# Shaping a minibinder against MecI

A protein surface that mixes oily and charged side chains sets a binder two tasks: it must cover the nonpolar groups snugly, and it must leave the neighboring charges with water or a suitable partner. The site considered here, on the bacterial methicillin resistance regulator MecI, was such a surface, with leucines and phenylalanines among glutamates and lysines on a set of helices.

Target sequence: MEKELTKVELQLMNVLWDKEAAFVNDILEALPDPKPAYNTVSTFMRILVNKGFVDYKAMGKSHQYFPLVSREAYMDYFLSGVKNTFFRGSFQSMLSFFAKKENLSKKQMDELIALLNENKR

Starting binder, a 90-residue minibinder: SNKRVRRVVLLLAKLVLRGVKRPPDPMLEAMIHLIIKILEKIVKRRKDNEDYKLNKEILKVSKKIFYKGRNDPKLIEKLKKLYEKLKKRE

Modelled complex:
């Protein structure tokens, strides 16, 4: 099963995770302007079905899409990937980068790291 | 310490509320997810923490907002009220 999502695919998954189930028109209504064409969204939904992220239920002429991979499950995968790719597998390095970007204090960062280390036995 | 857990729970709530107001930011979302995973274990293990019930509720509501209900104004308002209640204990 492929687990990588493009930016557009993730945007569509976020809409679907919020709605839990949706037709293409429901997805279009949720997307920011300028909206893509109906067929563009429909094509991406088929790509997501082929990647195993989404399935659908036939309801007359239309498909109602729903996620197979939860937002939480995808975030587990994404977090591990970011940690390994950009931070040499170090949660502490990743937390340090985030803390600087969000203007967290050194104390806040140290407290997060302390709790992270406490989770180890 | 119980006070450290309180401060990190308050931080989680603040970051979740900030994320609702901002365009999607994958790095912020990844960090919120990590903080949630850390706190799930810590809060569960510290049932004798004086803030346990409030920490548990804030974590529960934060997770509902972050994973499913980002645009639910009732959940957002509930988190704001819980945040203020825990903040008063500082």
């Amino acid at each position: 099963m492929e687990k990588e999502l493009t930016k557009v695919e993730l945007q569509l998954m976020n809409v679907l995770w919020d709605k839990e189930a949706a037709f293409v028109n429901d997805i279009l209504e949720a997307l920011p302007d300028p909206k893509p064409a109906y067929n563009t969204v429909s094509t991406f939904m088929r790509i997501l079905v082929n990647k195993g992220f989404v399935d659908y239920k036939a309801m007359g002429k239309s498909h109602q899409y729903f996620p197979l991979v939860s937002r939480e499950a995808y975030m587990d995968y994404f977090l591990s990937g970011v940690k390994n790719t950009f931070f040499r597998g170090s949660f502490q390095s990743m937390l340090s980068f985030f803390a600087k970007k969000e203007n967290l204090s050194k104390k806040q960062m140290d407290e997060l790291i302390a709790l992270l280390n406490e989770n180890k036995r | 310490s119980n006070k450290r857990v309180r401060r990190v729970v308050l931080l989680l709530a603040k970051l979740v509320l900030r994320g609702v107001k901002r365009p999607p930011d994958p790095m912020l979302e990844a960090m919120i997810h990590l903080i949630i995973k850390i706190l799930e274990k810590i809060v569960k293990r510290r049932k004798d923490n004086e803030d346990y019930k409030l920490n548990k509720e804030i974590l529960k509501v934060s997770k509902k907002i972050f994973y499913k209900g980002r645009n639910d104004p009732k959940l957002i308002e509930k988190l704001k009220k819980l945040y203020e209640k825990l903040k008063k204990r500082e």

All structures and binding outcomes here are computed predictions, with no experimental measurements behind them.

The starting binder laid its second helix across the site, with its first helix alongside and its third touching one edge. Each mutant was built from, and compared with, the best design at that point, called the reference.

## Tyr67 to Asn

Tyr67, in the binder's third helix, lay against target Arg71 and Glu72 and shared a backbone hydrogen bond with Arg71. The predicted effect of changing it to Asn was neutral for binding.

Asn67 kept the backbone bond and added a hydrogen bond to target Glu72, while giving up the packing against Arg71. At this charged edge, a small polar group apparently served as well as a ring. The starting design remained the reference.

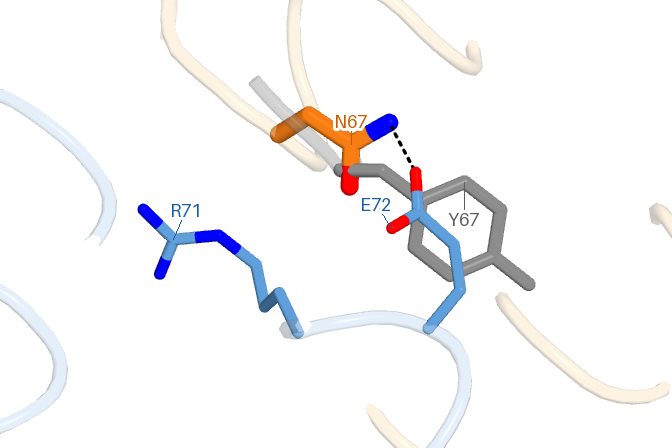
Binder Tyr67 to Asn beside target Arg71 and Glu72, with the old side chain in gray, the new one in orange and target residues in blue. The close-ups each come from a single predicted structure, whose polar contacts are dashed; the discussion ignores those that don't recur across predictions.

## Arg4 to His

Arg4, in the binder's first helix, rested on target Glu111, Ala114 and Leu115. Its change to His was evaluated for binding, and the prediction was unfavorable.

His4 touched only Glu111, and elsewhere binder Ile38 lost its backbone hydrogen bond to target Asn119. Arginine has a flexible hydrocarbon stem beneath its charge, and the stiffer imidazole probably could not replace it as a cover for Leu115. The change was dropped.

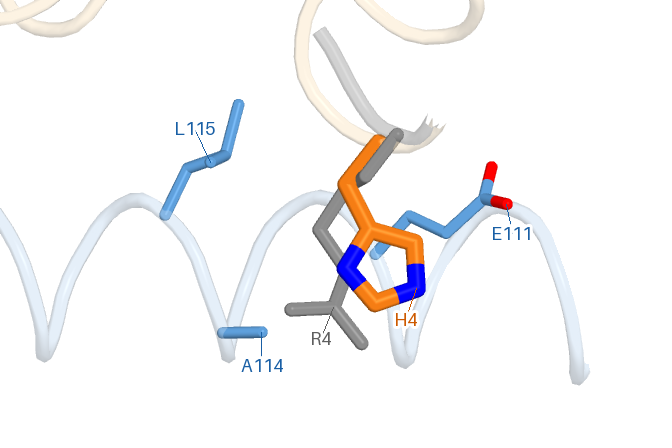
Binder Arg4 to His, with target Glu111, Ala114 and Leu115.

## Arg4 to Thr, Met27 to Tyr and Phe66 to Leu

Binder Arg4 covered the patch around target Leu115, Met27 in the second helix touched target Phe97, and Phe66 in the third only grazed target Arg71 and Met75. With all three changes in place, the binder was predicted to match the reference.

Thr4 retained target Glu111 and Leu115, Tyr27 lay against Phe78 and Phe98 instead of Phe97, and Leu66 settled on Met75. The tie could have concealed offsetting effects, so it said little about any one change. The set was not kept.

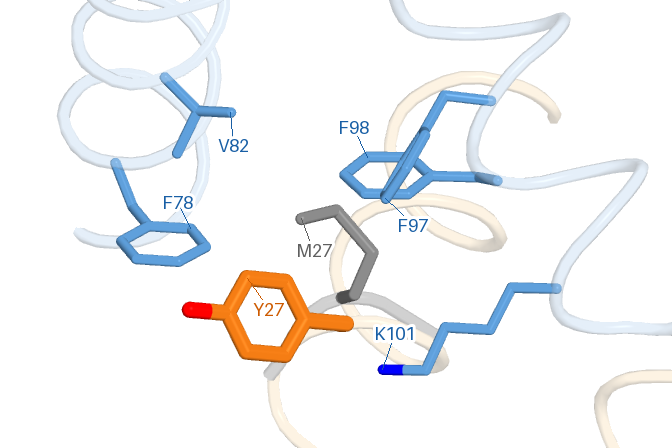
Binder Met27 to Tyr, with target Phe78, Val82, Phe97, Phe98 and Lys101.

## Met27 to Phe

Binder Met27, whose partner was target Phe97, was next changed to Phe alone. This mutant's predicted binding was on par with that of the reference.

The ring reached target Val82, Met94, Phe97 and Phe98, while binder Val8 lost target Leu112 and binder His33 lost target Leu79. Broader nonpolar contact at one spot was evidently not enough, perhaps because of the losses elsewhere. Met27 stayed.

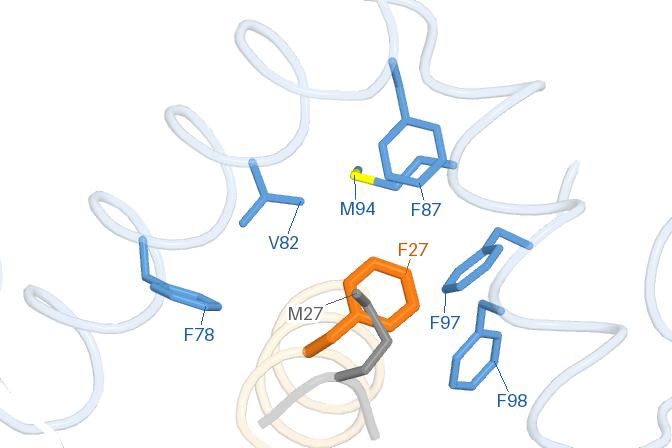
Binder Met27 to Phe, with target residues including Val82, Met94, Phe97 and Phe98.

## Met31 to Asn

Met31, in the binder's second helix, sat against target Leu95 and Phe98. Replacing it with Asn had a neutral predicted effect on binding.

Asn31 touched target Met94 and Phe98, and binder Ile35 also came onto Phe98. An amide in oily surroundings usually pays for shedding its water, so the neighbor's new packing may have compensated. The reference was unchanged.

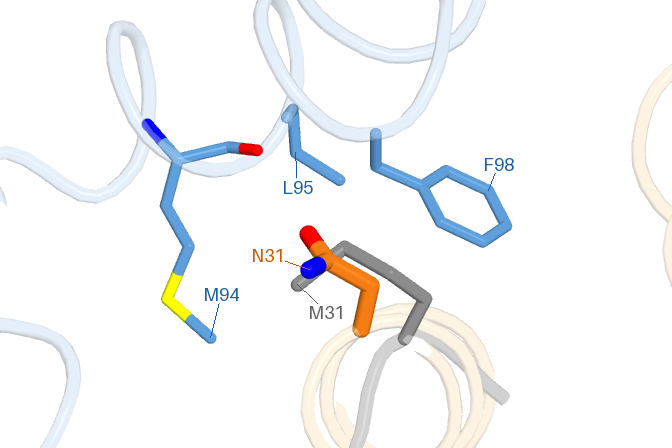
Binder Met31 to Asn, with target Met94, Leu95 and Phe98.

## Val8 to Phe, Ala30 to Leu and His33 to Val

Val8, in the binder's first helix, touched target Glu111, Leu112 and Leu115. In the second helix, Ala30 touched target Phe78, while His33 lay on Met75, Asp76 and Leu79 and hydrogen-bonded to the side chain and backbone of Asp76. Assessed together, the three changes were predicted to be unfavorable.

Phe8 added target Gln108, and Leu30 added Leu79 and Phe98. Val33 kept Met75 and Leu79 but had no polar group to offer Asp76. Either the lost hydrogen bonds or crowding by the larger residues could have been responsible. None of the changes was retained.

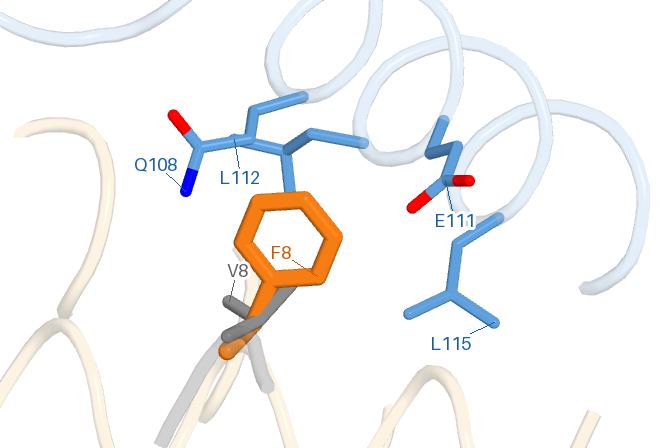
Binder Val8 to Phe, with target Gln108, Glu111, Leu112 and Leu115.

## Ile38 to Phe

Ile38, in the binder's second helix, nestled against target Leu115 and Leu116 and had a backbone hydrogen bond with Asn119. With Phe in its place, the binder was expected to underperform the reference.

Phe38 reached target Phe91 and still touched Leu116 and Asn119, but lost both Leu115 and the hydrogen bond. Since both side chains are hydrophobic, shape was the likely issue: a flat ring may have fitted these leucines less well than a compact branched chain. Ile38 was retained.

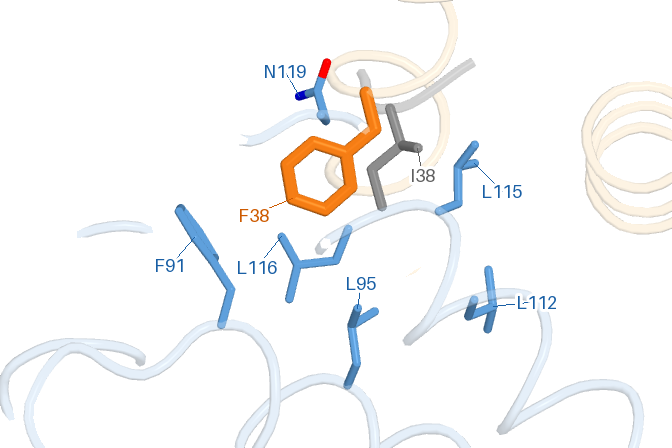
Binder Ile38 to Phe, with target Phe91, Leu95, Leu112, Leu115, Leu116 and Asn119.

## Arg4 to Thr

Binder Arg4, lying on target Glu111, Ala114 and Leu115, was now changed to Thr by itself. Binding was computed to be about as strong as that of the reference.

Thr4 lost Ala114 but kept Glu111 and Leu115. Set beside His4, which had lost Leu115 as well, this suggested that covering the leucine mattered more than length or positive charge. The tie left the reference as it was.

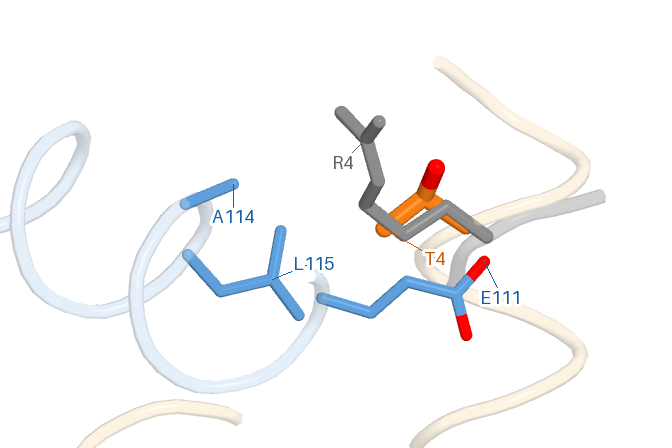
Binder Arg4 to Thr, with target Glu111, Ala114 and Leu115.

## Leu11 to Lys, Leu34 to Tyr and Arg45 to Val

Leu11, in the binder's first helix, contacted target Leu104, Gln108 and Leu112. In the second helix, Leu34 contacted target Leu79, Phe91 and Leu95, and Arg45 hydrogen-bonded to Asn119 and the backbone of Glu118. The combined effect of the changes was predicted to be strongly unfavorable.

The mutant could not be placed reliably on the target, so there were no new contacts to interpret. A charge among leucines, a bulky polar ring in an oily hollow and the removal of a hydrogen-bond donor were all plausible costs, but they could not be separated. The mutant was discarded.

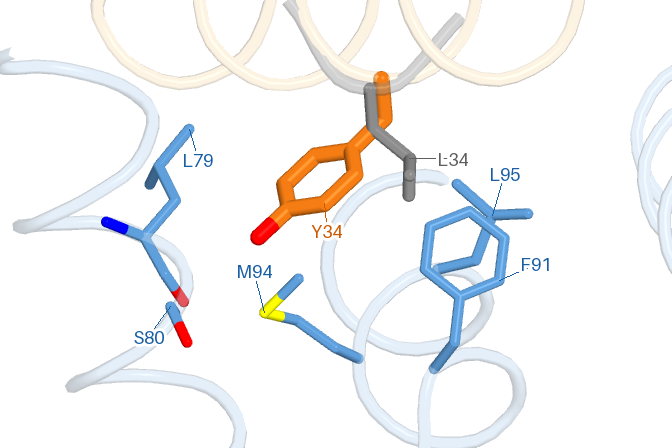
Binder Leu34 to Tyr, with target Leu79, Ser80, Phe91, Met94 and Leu95.

## Met27 to Tyr

Binder Met27, still resting on target Phe97, was changed to Tyr with no other change. The prediction for binding was favorable.

Tyr27 lay against target Phe97, Phe98 and Lys101. Binder Leu28 gained a backbone hydrogen bond to target Glu102, and binder Leu34 gained Met94 and Phe98, although binder Arg18 lost its salt bridge to Glu102.

Tyrosine probably suited this boundary because its ring could meet the phenylalanines while its hydroxyl tolerated the polar surroundings of the lysine. Neither Phe27 nor the Tyr27 in the earlier triple mutant had packed against Lys101, so the benefit seemed to depend on how the ring was seated. This mutant became the reference.

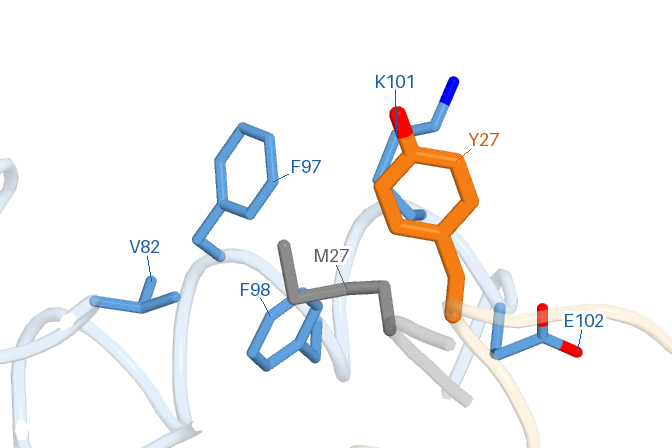
Binder Met27 to Tyr, with target Val82, Phe97, Phe98, Lys101 and Glu102.

## Arg22 to Glu, Glu29 to Lys and Lys41 to Arg

Arg22, in a binder loop, formed a salt bridge with target Glu102. In the second helix, Glu29 barely brushed target Met75, and Lys41 lay against Asn119. Carrying these changes, the binder was predicted to fall short of the reference.

Glu22 had no lasting target contact, while Lys29 and Arg41 behaved much like their predecessors. Binder Leu28 lost its backbone bond to Glu102, and binder Ala30 moved from target Leu79 and Phe98 to Phe78. Reversing the charge near Glu102 was a plausible cause, though it was not tested alone. A new salt bridge from binder Asp25 to target Lys101 evidently did not compensate, and the set was dropped.

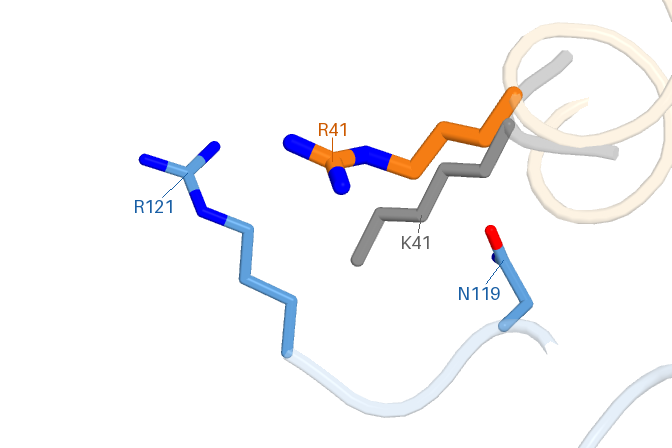
Binder Lys41 to Arg, with target Asn119 and Arg121.

## Arg4 to Met, Met31 to Leu and Asn71 to Lys

In the reference, binder Arg4 covered target Glu111, Ala114 and Leu115, and binder Met31 now touched target Phe98, Ala99 and Glu102. Asn71, in a binder loop, had no persistent target contact. This mutant's predicted binding was stronger than that of the reference.

Met4 kept all of the arginine's partners, consistent with a need for nonpolar cover there. Leu31 kept those of the methionine and added target Leu104, while Lys71 stayed clear of the target. Improved packing at position 4 or 31 was a reasonable explanation, but no single change could be credited. All three were carried forward with Tyr27 as the new reference.

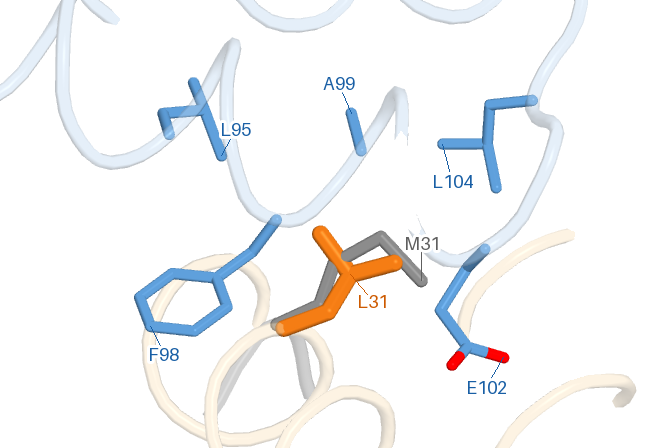
Binder Met31 to Leu, with target Leu95, Phe98, Ala99, Glu102 and Leu104.

## Ala30 to Leu

Binder Ala30 now faced target Leu79 and Phe98. The computed effect of changing it to Leu was unfavorable for binding.

Leu30 added target Phe78, but two helical turns away binder Ile38 lost target Phe91 and Leu95. The larger side chain may have acted as a wedge, loosening the packing farther along the helix. That reading also fitted the earlier triple mutant containing Leu30. Ala30 stayed.

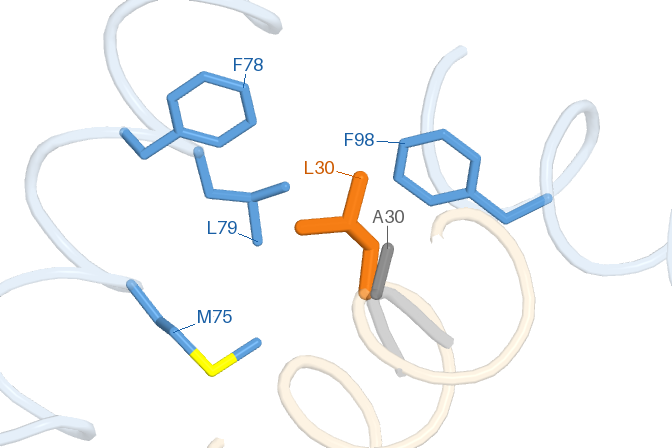
Binder Ala30 to Leu, with target Met75, Phe78, Leu79 and Phe98.

## Arg46 to His

Arg46, in the loop after the binder's second helix, made a salt bridge with target Glu118. When the change to His was evaluated, the prediction was neutral.

His46 hydrogen-bonded to the same glutamate, and binder Arg45 gained a hydrogen bond to the backbone of target Arg121. At this edge, a polar partner seemed sufficient without a full charge. The reference kept Arg46.

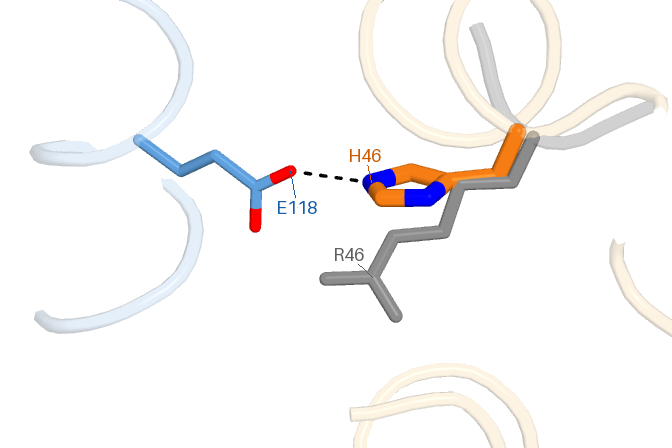
Binder Arg46 to His, with target Glu118.

## Lys74 to Glu

Lys74, in the binder's fourth helix, had no stable contact with MecI. With Glu there, the binder was predicted to equal the reference.

Glu74 was likewise out of contact, which probably explained why reversing the charge mattered so little. The change was not adopted.

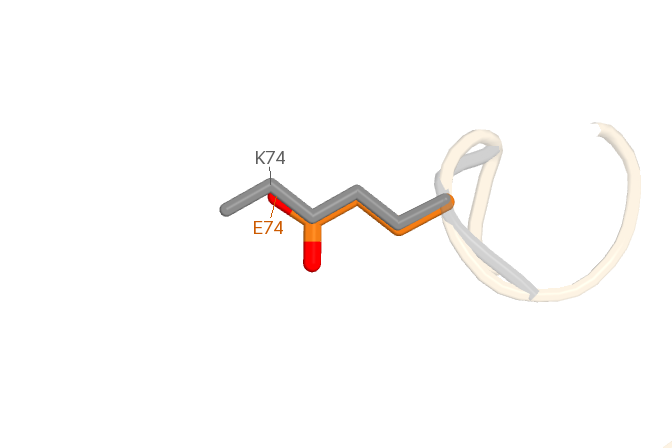
Binder Lys74 to Glu, with no target residue near enough to draw.

## Lys60 to Glu, Asp72 to Asn and Lys74 to Glu

Binder Lys60 in the third helix, Asp72 in the following loop and Lys74 in the fourth helix all lacked lasting target contacts. The triple mutant's modelled binding was level with that of the reference.

None of the replacements engaged MecI. The binder became more negative overall, but apparently too far from the interface to matter, and the reference stood.

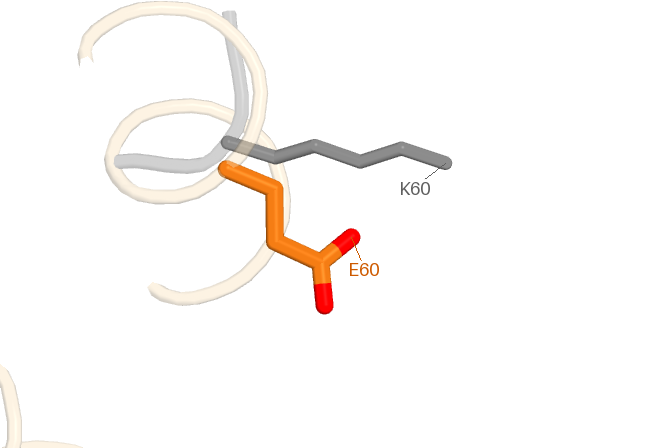
Binder Lys60 to Glu, with no target residue within drawing range.

## Asp72 to Asn

Binder Asp72, which did not engage the target, was then changed to Asn alone. The expected effect on binding was neutral.

Asn72 also stayed off the interface, supporting the view that this loop charge contributed little. It was not carried forward.

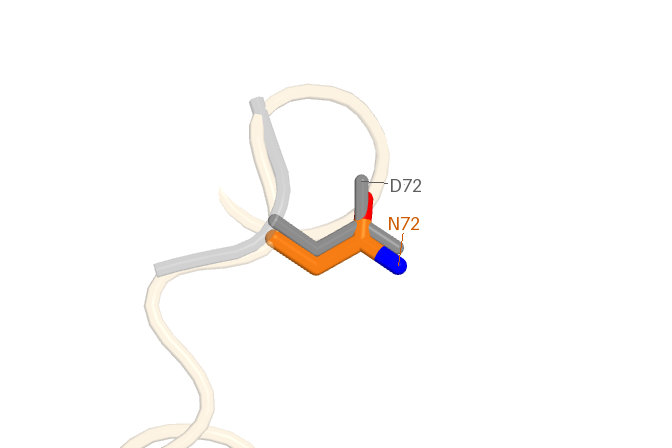
Binder Asp72 to Asn, with no target residue close enough to show.

## Lys88 to Ala

Lys88, near the end of the binder's fourth helix, had no regular partner on the target. Its change to Ala was predicted to be neutral for binding.

Ala88 found no partner either, so shortening the side chain presumably removed nothing the interface used. Lys88 remained.

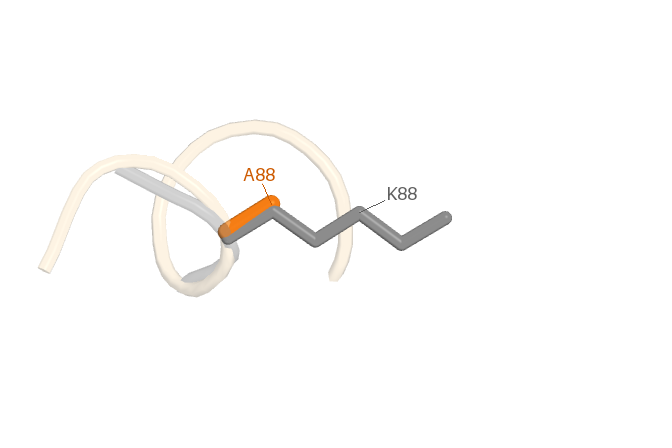
Binder Lys88 to Ala, with no target residue drawn because none is near.

## Gly69 to Tyr

Gly69, in the loop after the binder's third helix, made no consistent target contact. With Tyr in its place, the binder was computed to perform about as well as the reference.

Tyr69 only skimmed target Glu20, which binder Lys68 now also touched. Meanwhile binder Leu11 lost target Leu104, and binder Tyr67 lost its packing on target Arg71. The ring probably buried too little surface to help, and it was not kept.

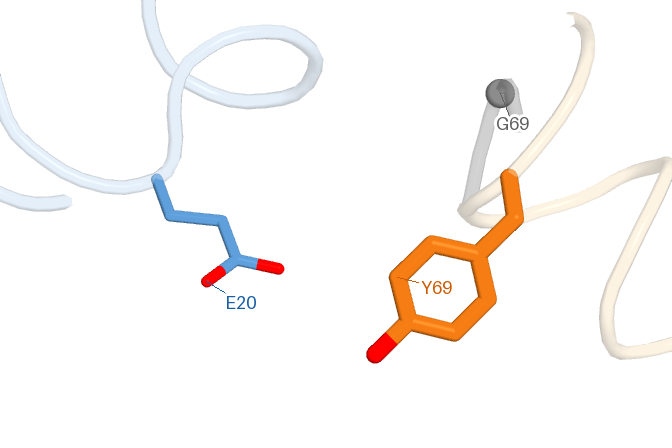
Binder Gly69 to Tyr near target Glu20, with the old binder laid onto the new pose.

## The final design

The best design overall carried Arg4 to Met, Met27 to Tyr, Met31 to Leu and Asn71 to Lys. It was predicted to bind far better than the starting design, and its interface was modelled with confidence.

Final binder sequence: SNKMVRRVVLLLAKLVLRGVKRPPDPYLEALIHLIIKILEKIVKRRKDNEDYKLNKEILKVSKKIFYKGRKDPKLIEKLKKLYEKLKKRE

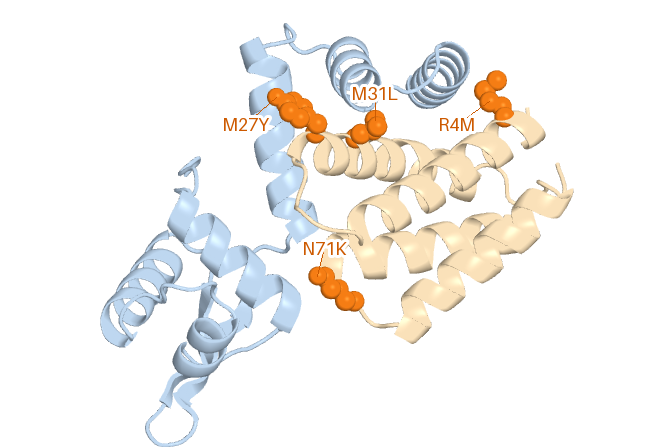
The whole final complex, with the target in pale blue, the binder in pale orange and side chains that differ from the start as orange spheres.

## What this target wants from a binder

The predictions favored a closely fitted nonpolar face on the binder's second helix. Leu31, Leu34, Ile35 and Ile38 covered target Phe91, Leu95, Phe98, Leu112, Leu115 and Leu116, although position 31 had also tolerated Asn. The clearest single gain came from Tyr27, seated between target Phe97, Phe98 and Lys101. From the first helix, binder Val8 and Leu11 extended the nonpolar face, and position 4 did best with side chains that reached target Leu115, as Met, Arg and Thr did.

Around that core, the favored designs kept polar partners: binder His33 for target Asp76, Lys37 for Glu72 and Asp76, Arg7 for Glu111, and Arg45 and Arg46 for the region around Glu118 and Asn119. These were mostly not tested singly, though His could stand in for Arg46.

The predictions argued against Leu at binder position 30, Phe at 38 and His at 4. With less certainty, because the changes came in groups, they also discouraged an acid at 22, loss of hydrogen bonding at 33 or 45, a charge at 11 and a bulky polar ring at 34. Charge changes away from the interface made little predicted difference, and added contacts did not help when they came at the expense of the central packing.